# Minibinder mutations against UPF0591 membrane protein C15E1.02c

The target was the Schizosaccharomyces UPF0591 membrane protein C15E1.02c.

Target sequence: MPSYTHMPYVRPSAILLGIAFDHAASFLVYGPLMGDIWKRAMSTAPHVEYDAGSKTKKVATTYVSNFLSTAVQSYSIAALLQLTGTVTLKGAFFVGLYVFGASGLPDVVDYMFTESRGTPYILVKTISSLVKSVGLSVALIGYGVRRI

Starting binder: NVEAVKVLLGLHIAETIFMLAVLKLEREELEEEEEEAEEEAEEEGADPEERREVREFLEDELKDVDLVYPVVVVVHLFHFFEIVDFYKEAEEDN

Co-folded model of the target and the binder:
């Protein structure tokens, strides 16, 4: 029987670094790197959920949910780095690739075949997922999480 | 649209304050942990090499927290100005 002895402790500062990384990555991907592509993606998306209803409630819900999900993601990747004993940048890179393969890639496949999203949408989401899994893992090892 | 951007600004400011408070609390806990570790080591007569290793570990963790402060401040300040630009555009549309 596998032993779930405990959730590893992750420094709050590592989680906060991950949240800051997500803010920076989202800015770069949706701004100078892929902002024009993202605008095309939104113009071809199904016209169902843009600004329908209360914009204030939707903005608040989106912001809070993104903050919480990013915090959970940061904890999860940091925990994986600790549980696998990863201490190098190379190891962190591969842990991030495994996270992408385990979650990000299936989501992209779902966007493509179940949601029938256009190519610009899929491209932006794929790059964003890679940056936020691989880049976050590397950032946590190289900057804020330096222990086993 | 303007009301939504006001909410976004408020949430962003609240998030920033919360994150900085969490960093301050972690720093304070590390300082207390370092003091307790030194007191305990002196009372038990711990091996000098072990005492040095623990102290260096905790001091490295303090340095990490101190490095995260400016990262959080810079990233959130940049986002703050980005949201302010959206606010100005929303006012022009009204």

All structures and binding outcomes below were predicted by computer, and none was measured.

## Around target Tyr63, His23 and Tyr143

The first variant changed the binder's glutamate 15 to proline and histidine 79 to isoleucine, and its predicted grip was far looser than the starting design's. Glu15, on the first helix, had hydrogen-bonded to target His23 and Tyr63 and lain against Tyr63 and Phe67. His79, on the second, had touched target His23. No reliable complex emerged. Proline cannot make those hydrogen bonds and tends to kink helices, which made it the likelier culprit.

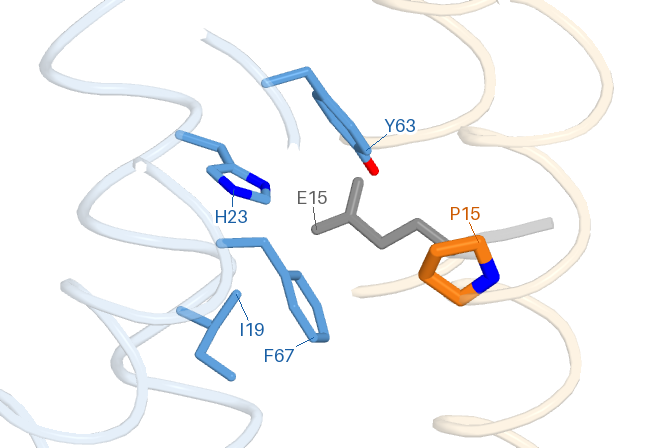
Glutamate 15 to proline near target His23, Tyr63 and Phe67, with the old side chain gray, the new one orange and target residues blue. These views use one predicted model apiece and draw its polar contacts as dashes; the text goes by what most predictions agree on, which may be fewer bonds.

Changing leucine 67 to arginine, on the binder's second helix, gave a better predicted interface. The leucine had made no consistent target contact, whereas the arginine grazed target Tyr143. A long, polar side chain may suit that spot, though so faint a contact explained little. This became the working design.

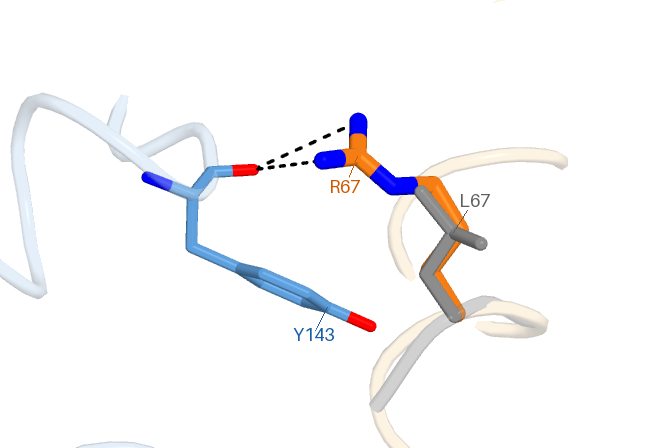
Leucine 67 to arginine beside target Tyr143.

The variant combining leucine 8 to methionine, glutamate 15 to proline and valine 75 to isoleucine behaved as a badly compromised binder in the prediction. Binder Leu8 had rested on target Val59 and Tyr63, and Val75 on target Ala20. Again the binder could not be placed reliably. The other two mutations were conservative, so suspicion fell on the recurring proline, although it was never tested alone.

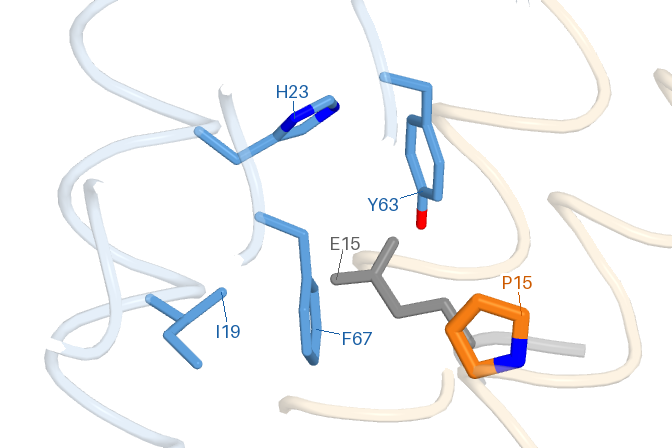
Glutamate 15 to proline among target Ile19, His23, Tyr63 and Phe67.

With leucine 11 to phenylalanine and phenylalanine 78 to isoleucine, the modelled grip was about as tight as before. Binder Phe11 kept the leucine's contacts with target Ala60 and Tyr63 and also reached Val64. Binder Ile78 and His79 both picked up target Phe27. The added nonpolar contact brought no clear benefit, and neither mutation was kept.

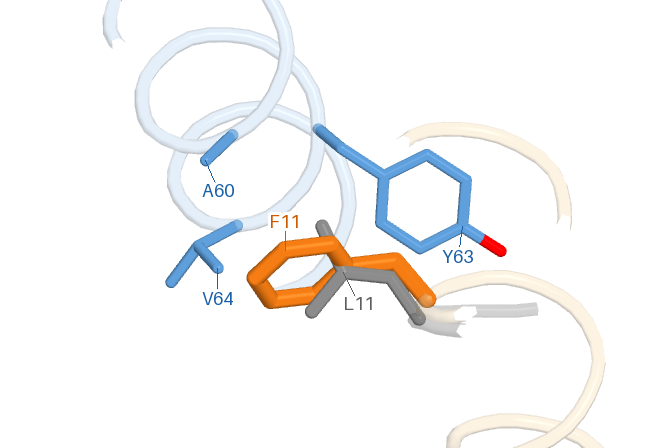
Leucine 11 to phenylalanine with target Ala60, Tyr63 and Val64.

Histidine 76 to methionine left the predicted interface worse than the working design's. The histidine, on the binder's second helix, had only brushed target His23. Methionine settled against it and binder His79 gained a hydrogen bond to it, but binder Met19 lost target Phe67. A closer fit on one helix may have cost packing on the other.

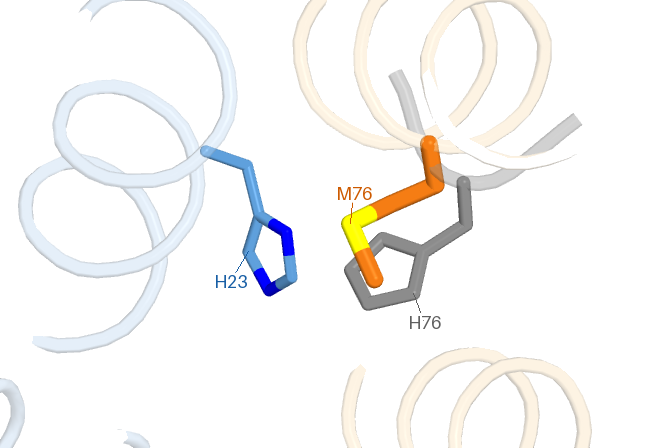
Histidine 76 to methionine beside target His23.

## The Arg11 loop and neighboring Leu17

The glutamate 26 to aspartate variant was predicted to be a weaker binder. Glu26, on the first helix, had formed a salt bridge with target Arg11 and hydrogen bonds to the side chain and backbone of Ser13. Aspartate kept these, but its packing moved from Ser13 to Arg11 and Pro12. Binder Glu61 and Asp64 lost their hold on Arg11, while binder Leu30 and Glu33 met it and Val65 reached Ser13. The shorter acid apparently preserved its own bonds by rearranging the surrounding network.

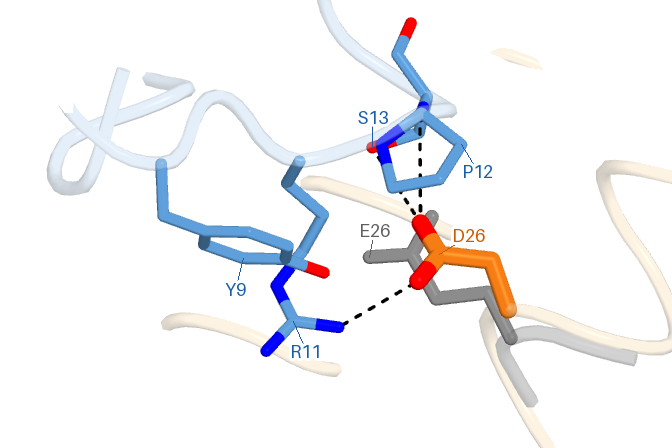
Glutamate 26 to aspartate with target Arg11, Pro12 and Ser13.

Phenylalanine 57 to leucine, valine 68 to alanine and valine 71 to isoleucine, all on the second helix, together loosened the predicted grip. Binder position 57 had no lasting contact either way, and position 71 stayed on target Leu17. Ala68 only skimmed target Tyr143, where valine had sat firmly, although binder Asp64 gained a backbone hydrogen bond to that tyrosine. Reduced packing at 68 was a plausible but unproven cause.

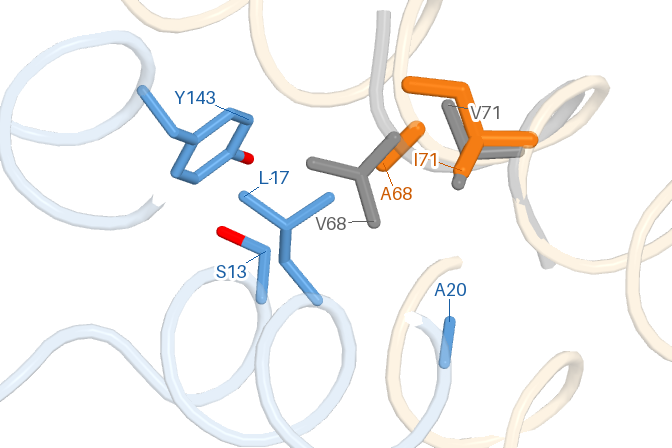
Valine 68 to alanine and valine 71 to isoleucine near target Leu17, Ala20 and Tyr143.

For alanine 4 to phenylalanine, valine 68 to glycine and glutamate 82 to valine, the modelled interface was far worse. The original binder residues had touched target Lys55, Tyr143 and Phe27, respectively, and the variant had no dependable bound arrangement. Added bulk at 4 or a helix-weakening glycine at 68 could have been responsible, but the three effects could not be separated.

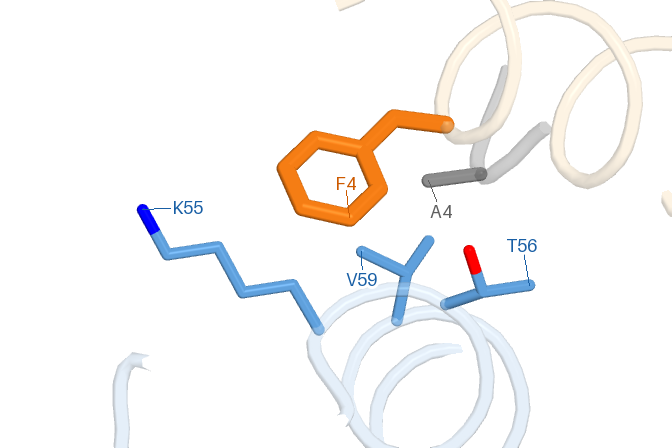
Alanine 4 to phenylalanine near target Lys55, Thr56 and Val59.

Valine 68 to tyrosine alone produced a severely compromised binder in the prediction. Valine had fitted against target Tyr143, whereas tyrosine gave no trustworthy complex. The space probably could not accommodate an aromatic ring. Together with the alanine and glycine variants, this suggested a narrow size preference.

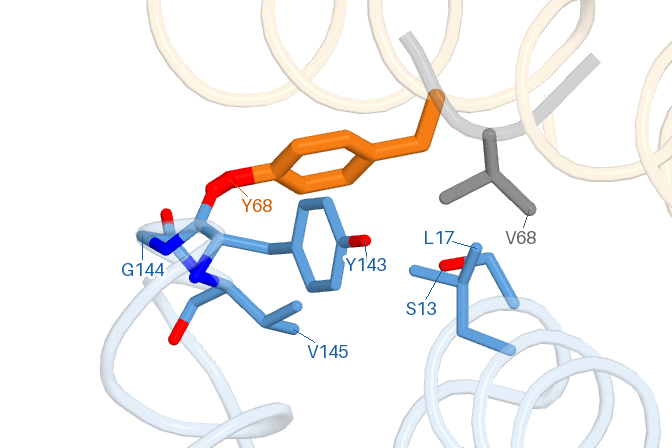
Valine 68 to tyrosine near target Ser13, Leu17 and Tyr143.

The variant with glutamate 3 to histidine, glutamate 26 to histidine and histidine 79 to methionine had a far looser computed grip. Binder position 3 still only grazed target Thr56, and Met79 made fuller contact with target His23. His26 merely leaned on target Pro12, without the Arg11 salt bridge or Ser13 hydrogen bonds. Binder Glu61 traded its backbone hydrogen bond to Arg11 for a salt bridge. Losing the acid at 26 seemed the likeliest explanation.

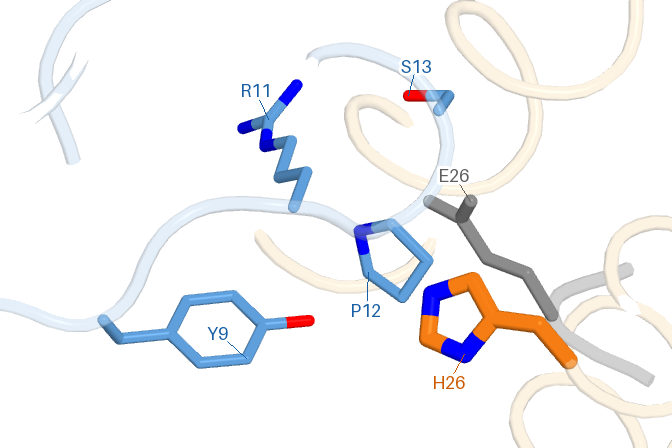
Glutamate 26 to histidine with target Arg11, Pro12 and Ser13.

Glutamate 15 to aspartate, phenylalanine 18 to glycine and aspartate 64 to tyrosine gave a poorer predicted interface. Binder Asp15 still hydrogen-bonded to target Tyr63 but not His23, and Gly18 gave up target Phe67. Tyr64 spread over target Arg11, Ser13, Ala14, Tyr143 and Gly144, but sacrificed salt bridges to Arg11 and Arg146. Binder Val68 also lost Tyr143, while Val75 gained target Ala24. The broader contact evidently did not offset the combined losses.

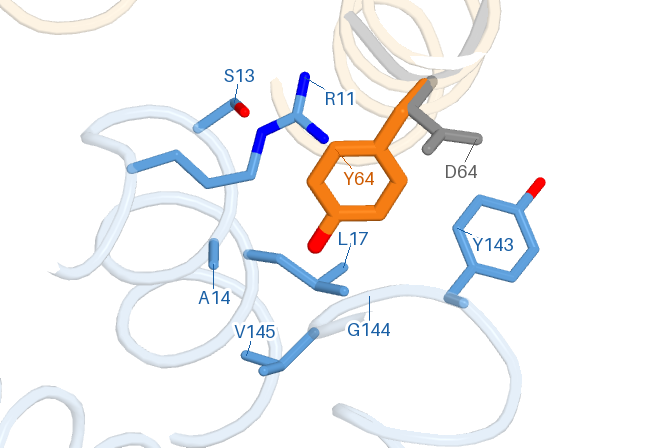
Aspartate 64 to tyrosine among target Arg11, Ser13, Ala14, Tyr143 and Gly144.

## Along the target helix from Leu17 to Phe27

The lysine 6 to glutamate and histidine 79 to isoleucine variant behaved as an improved binder in the model. Binder position 6 had no regular target contact before or after. Ile79 lay against target Phe27, where histidine had only brushed His23, though binder Val7 lost target Ala60. A nonpolar side chain meeting an aromatic ring could explain the gain, but a charge effect from Glu6 remained possible. Both mutations joined the working design, which further implicated proline in the first variant.

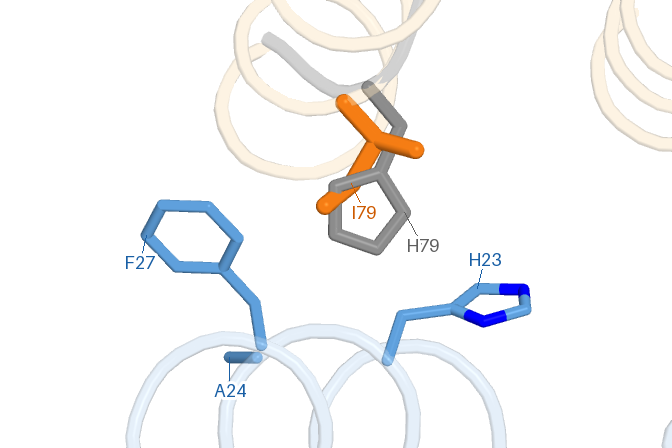
Histidine 79 to isoleucine with target His23, Ala24 and Phe27.

With valine 68 to isoleucine and histidine 76 to glutamine, the expected grip was looser than the working design's. Ile68 touched target Leu17 and Tyr143, where valine had by then contacted only Leu17, but Gln76 drew back from target His23. Binder Met19, Phe57 and Ile79 lost target Phe67, Arg147 and Phe27, respectively. Both replacements of His76 thus coincided with losing the Met19 contact, hinting that the histidine helped seat the helices.

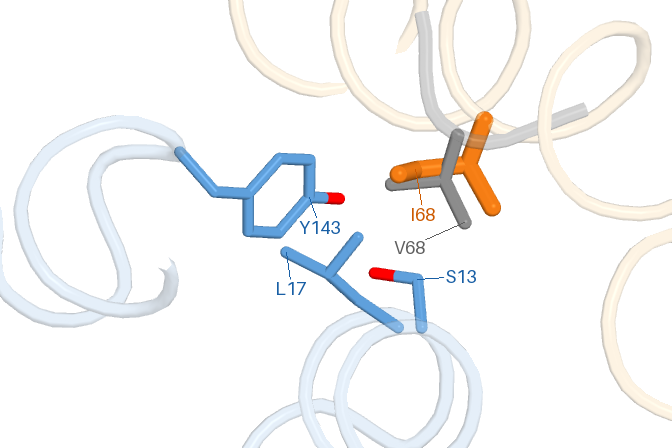
Valine 68 to isoleucine near target Ser13, Leu17 and Tyr143.

The computed interface for glutamate 15 to arginine was worse than that of the working design. Arginine still hydrogen-bonded to target His23 and lay against His23, Tyr63 and Phe67, but made no hydrogen bond to Tyr63. Binder Ala4, His12 and Ile79 gained packing, while Arg67 lost a hydrogen bond to the backbone of target Tyr143. Glutamate seemed to have the length and chemistry to bridge His23 and Tyr63, which neither arginine nor aspartate managed.

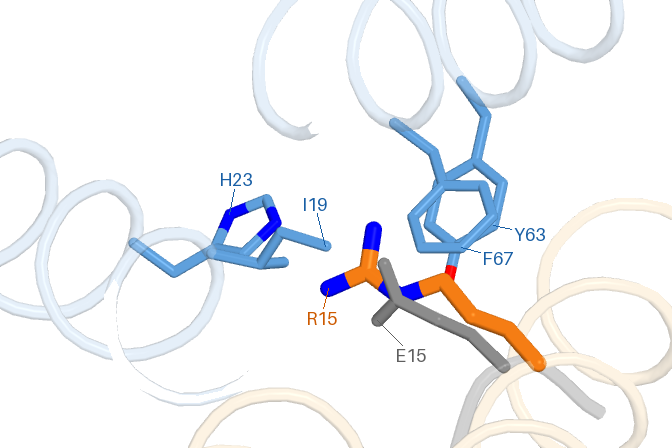
Glutamate 15 to arginine with target His23, Tyr63 and Phe67.

The variant with phenylalanine 78 to proline, glutamate 82 to serine and phenylalanine 86 to glutamate was predicted to be a stronger binder. Pro78 kept contact with target Phe27, Ser82 only skimmed it, and position 86 remained off the interface. Binder Val75 and Ile79 gained target His23, while Phe57 lost target Arg147. Smaller side chains, or a proline-induced bend late in the second helix, may have let it settle closer. All three mutations were kept, and none could be credited individually.

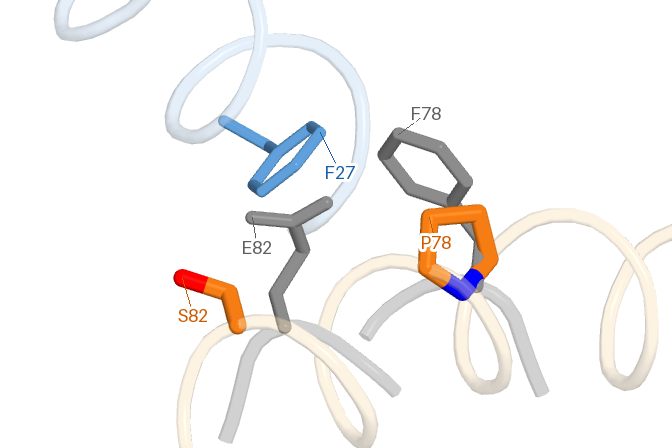
Phenylalanine 78 to proline and glutamate 82 to serine beside target Phe27.

## What this target wants from a binder

That last variant was the best overall, with a confidently modelled interface and far better predicted binding than the start. It carried Glu6, Arg67, Pro78, Ile79, Ser82 and Glu86.

Final binder: NVEAVEVLLGLHIAETIFMLAVLKLEREELEEEEEEAEEEAEEEGADPEERREVREFLEDELKDVDRVYPVVVVVHLPIFFSIVDEYKEAEEDN

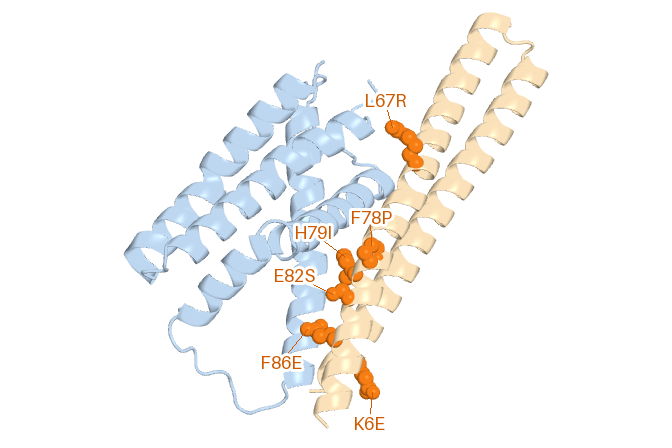
The final complex, with the target pale blue, the binder pale orange and side chains that differ from the start as orange spheres.

On the binder's first helix, the predictions favored two glutamates: Glu15 bridging target His23 and Tyr63, and Glu26 engaging target Arg11 and Ser13. Around them, binder Val7, Leu8, Leu11, Phe18, Met19, Val22 and Leu23 supplied nonpolar packing, and His12 hydrogen-bonded to target Tyr63. Most of these supporting positions were never tested individually.

On the second helix, the predictions favored keeping Glu61 and Asp64 at target Arg11, with arginine at 67 reaching the backbone of target Tyr143. Compact nonpolar residues suited 68, 71 and 75, facing target Leu17, Ala20 and Tyr143. Histidine at 76 and isoleucine at 79 suited target His23 and Phe27, and Pro78, Ser82 and Glu86 were favored as a set.

The predictions argued against proline at 15, shortening or replacing either key glutamate, replacing His76, and moving away from valine at 68, especially to tyrosine. Extra contacts generally did not pay when they came at the expense of existing hydrogen bonds and salt bridges.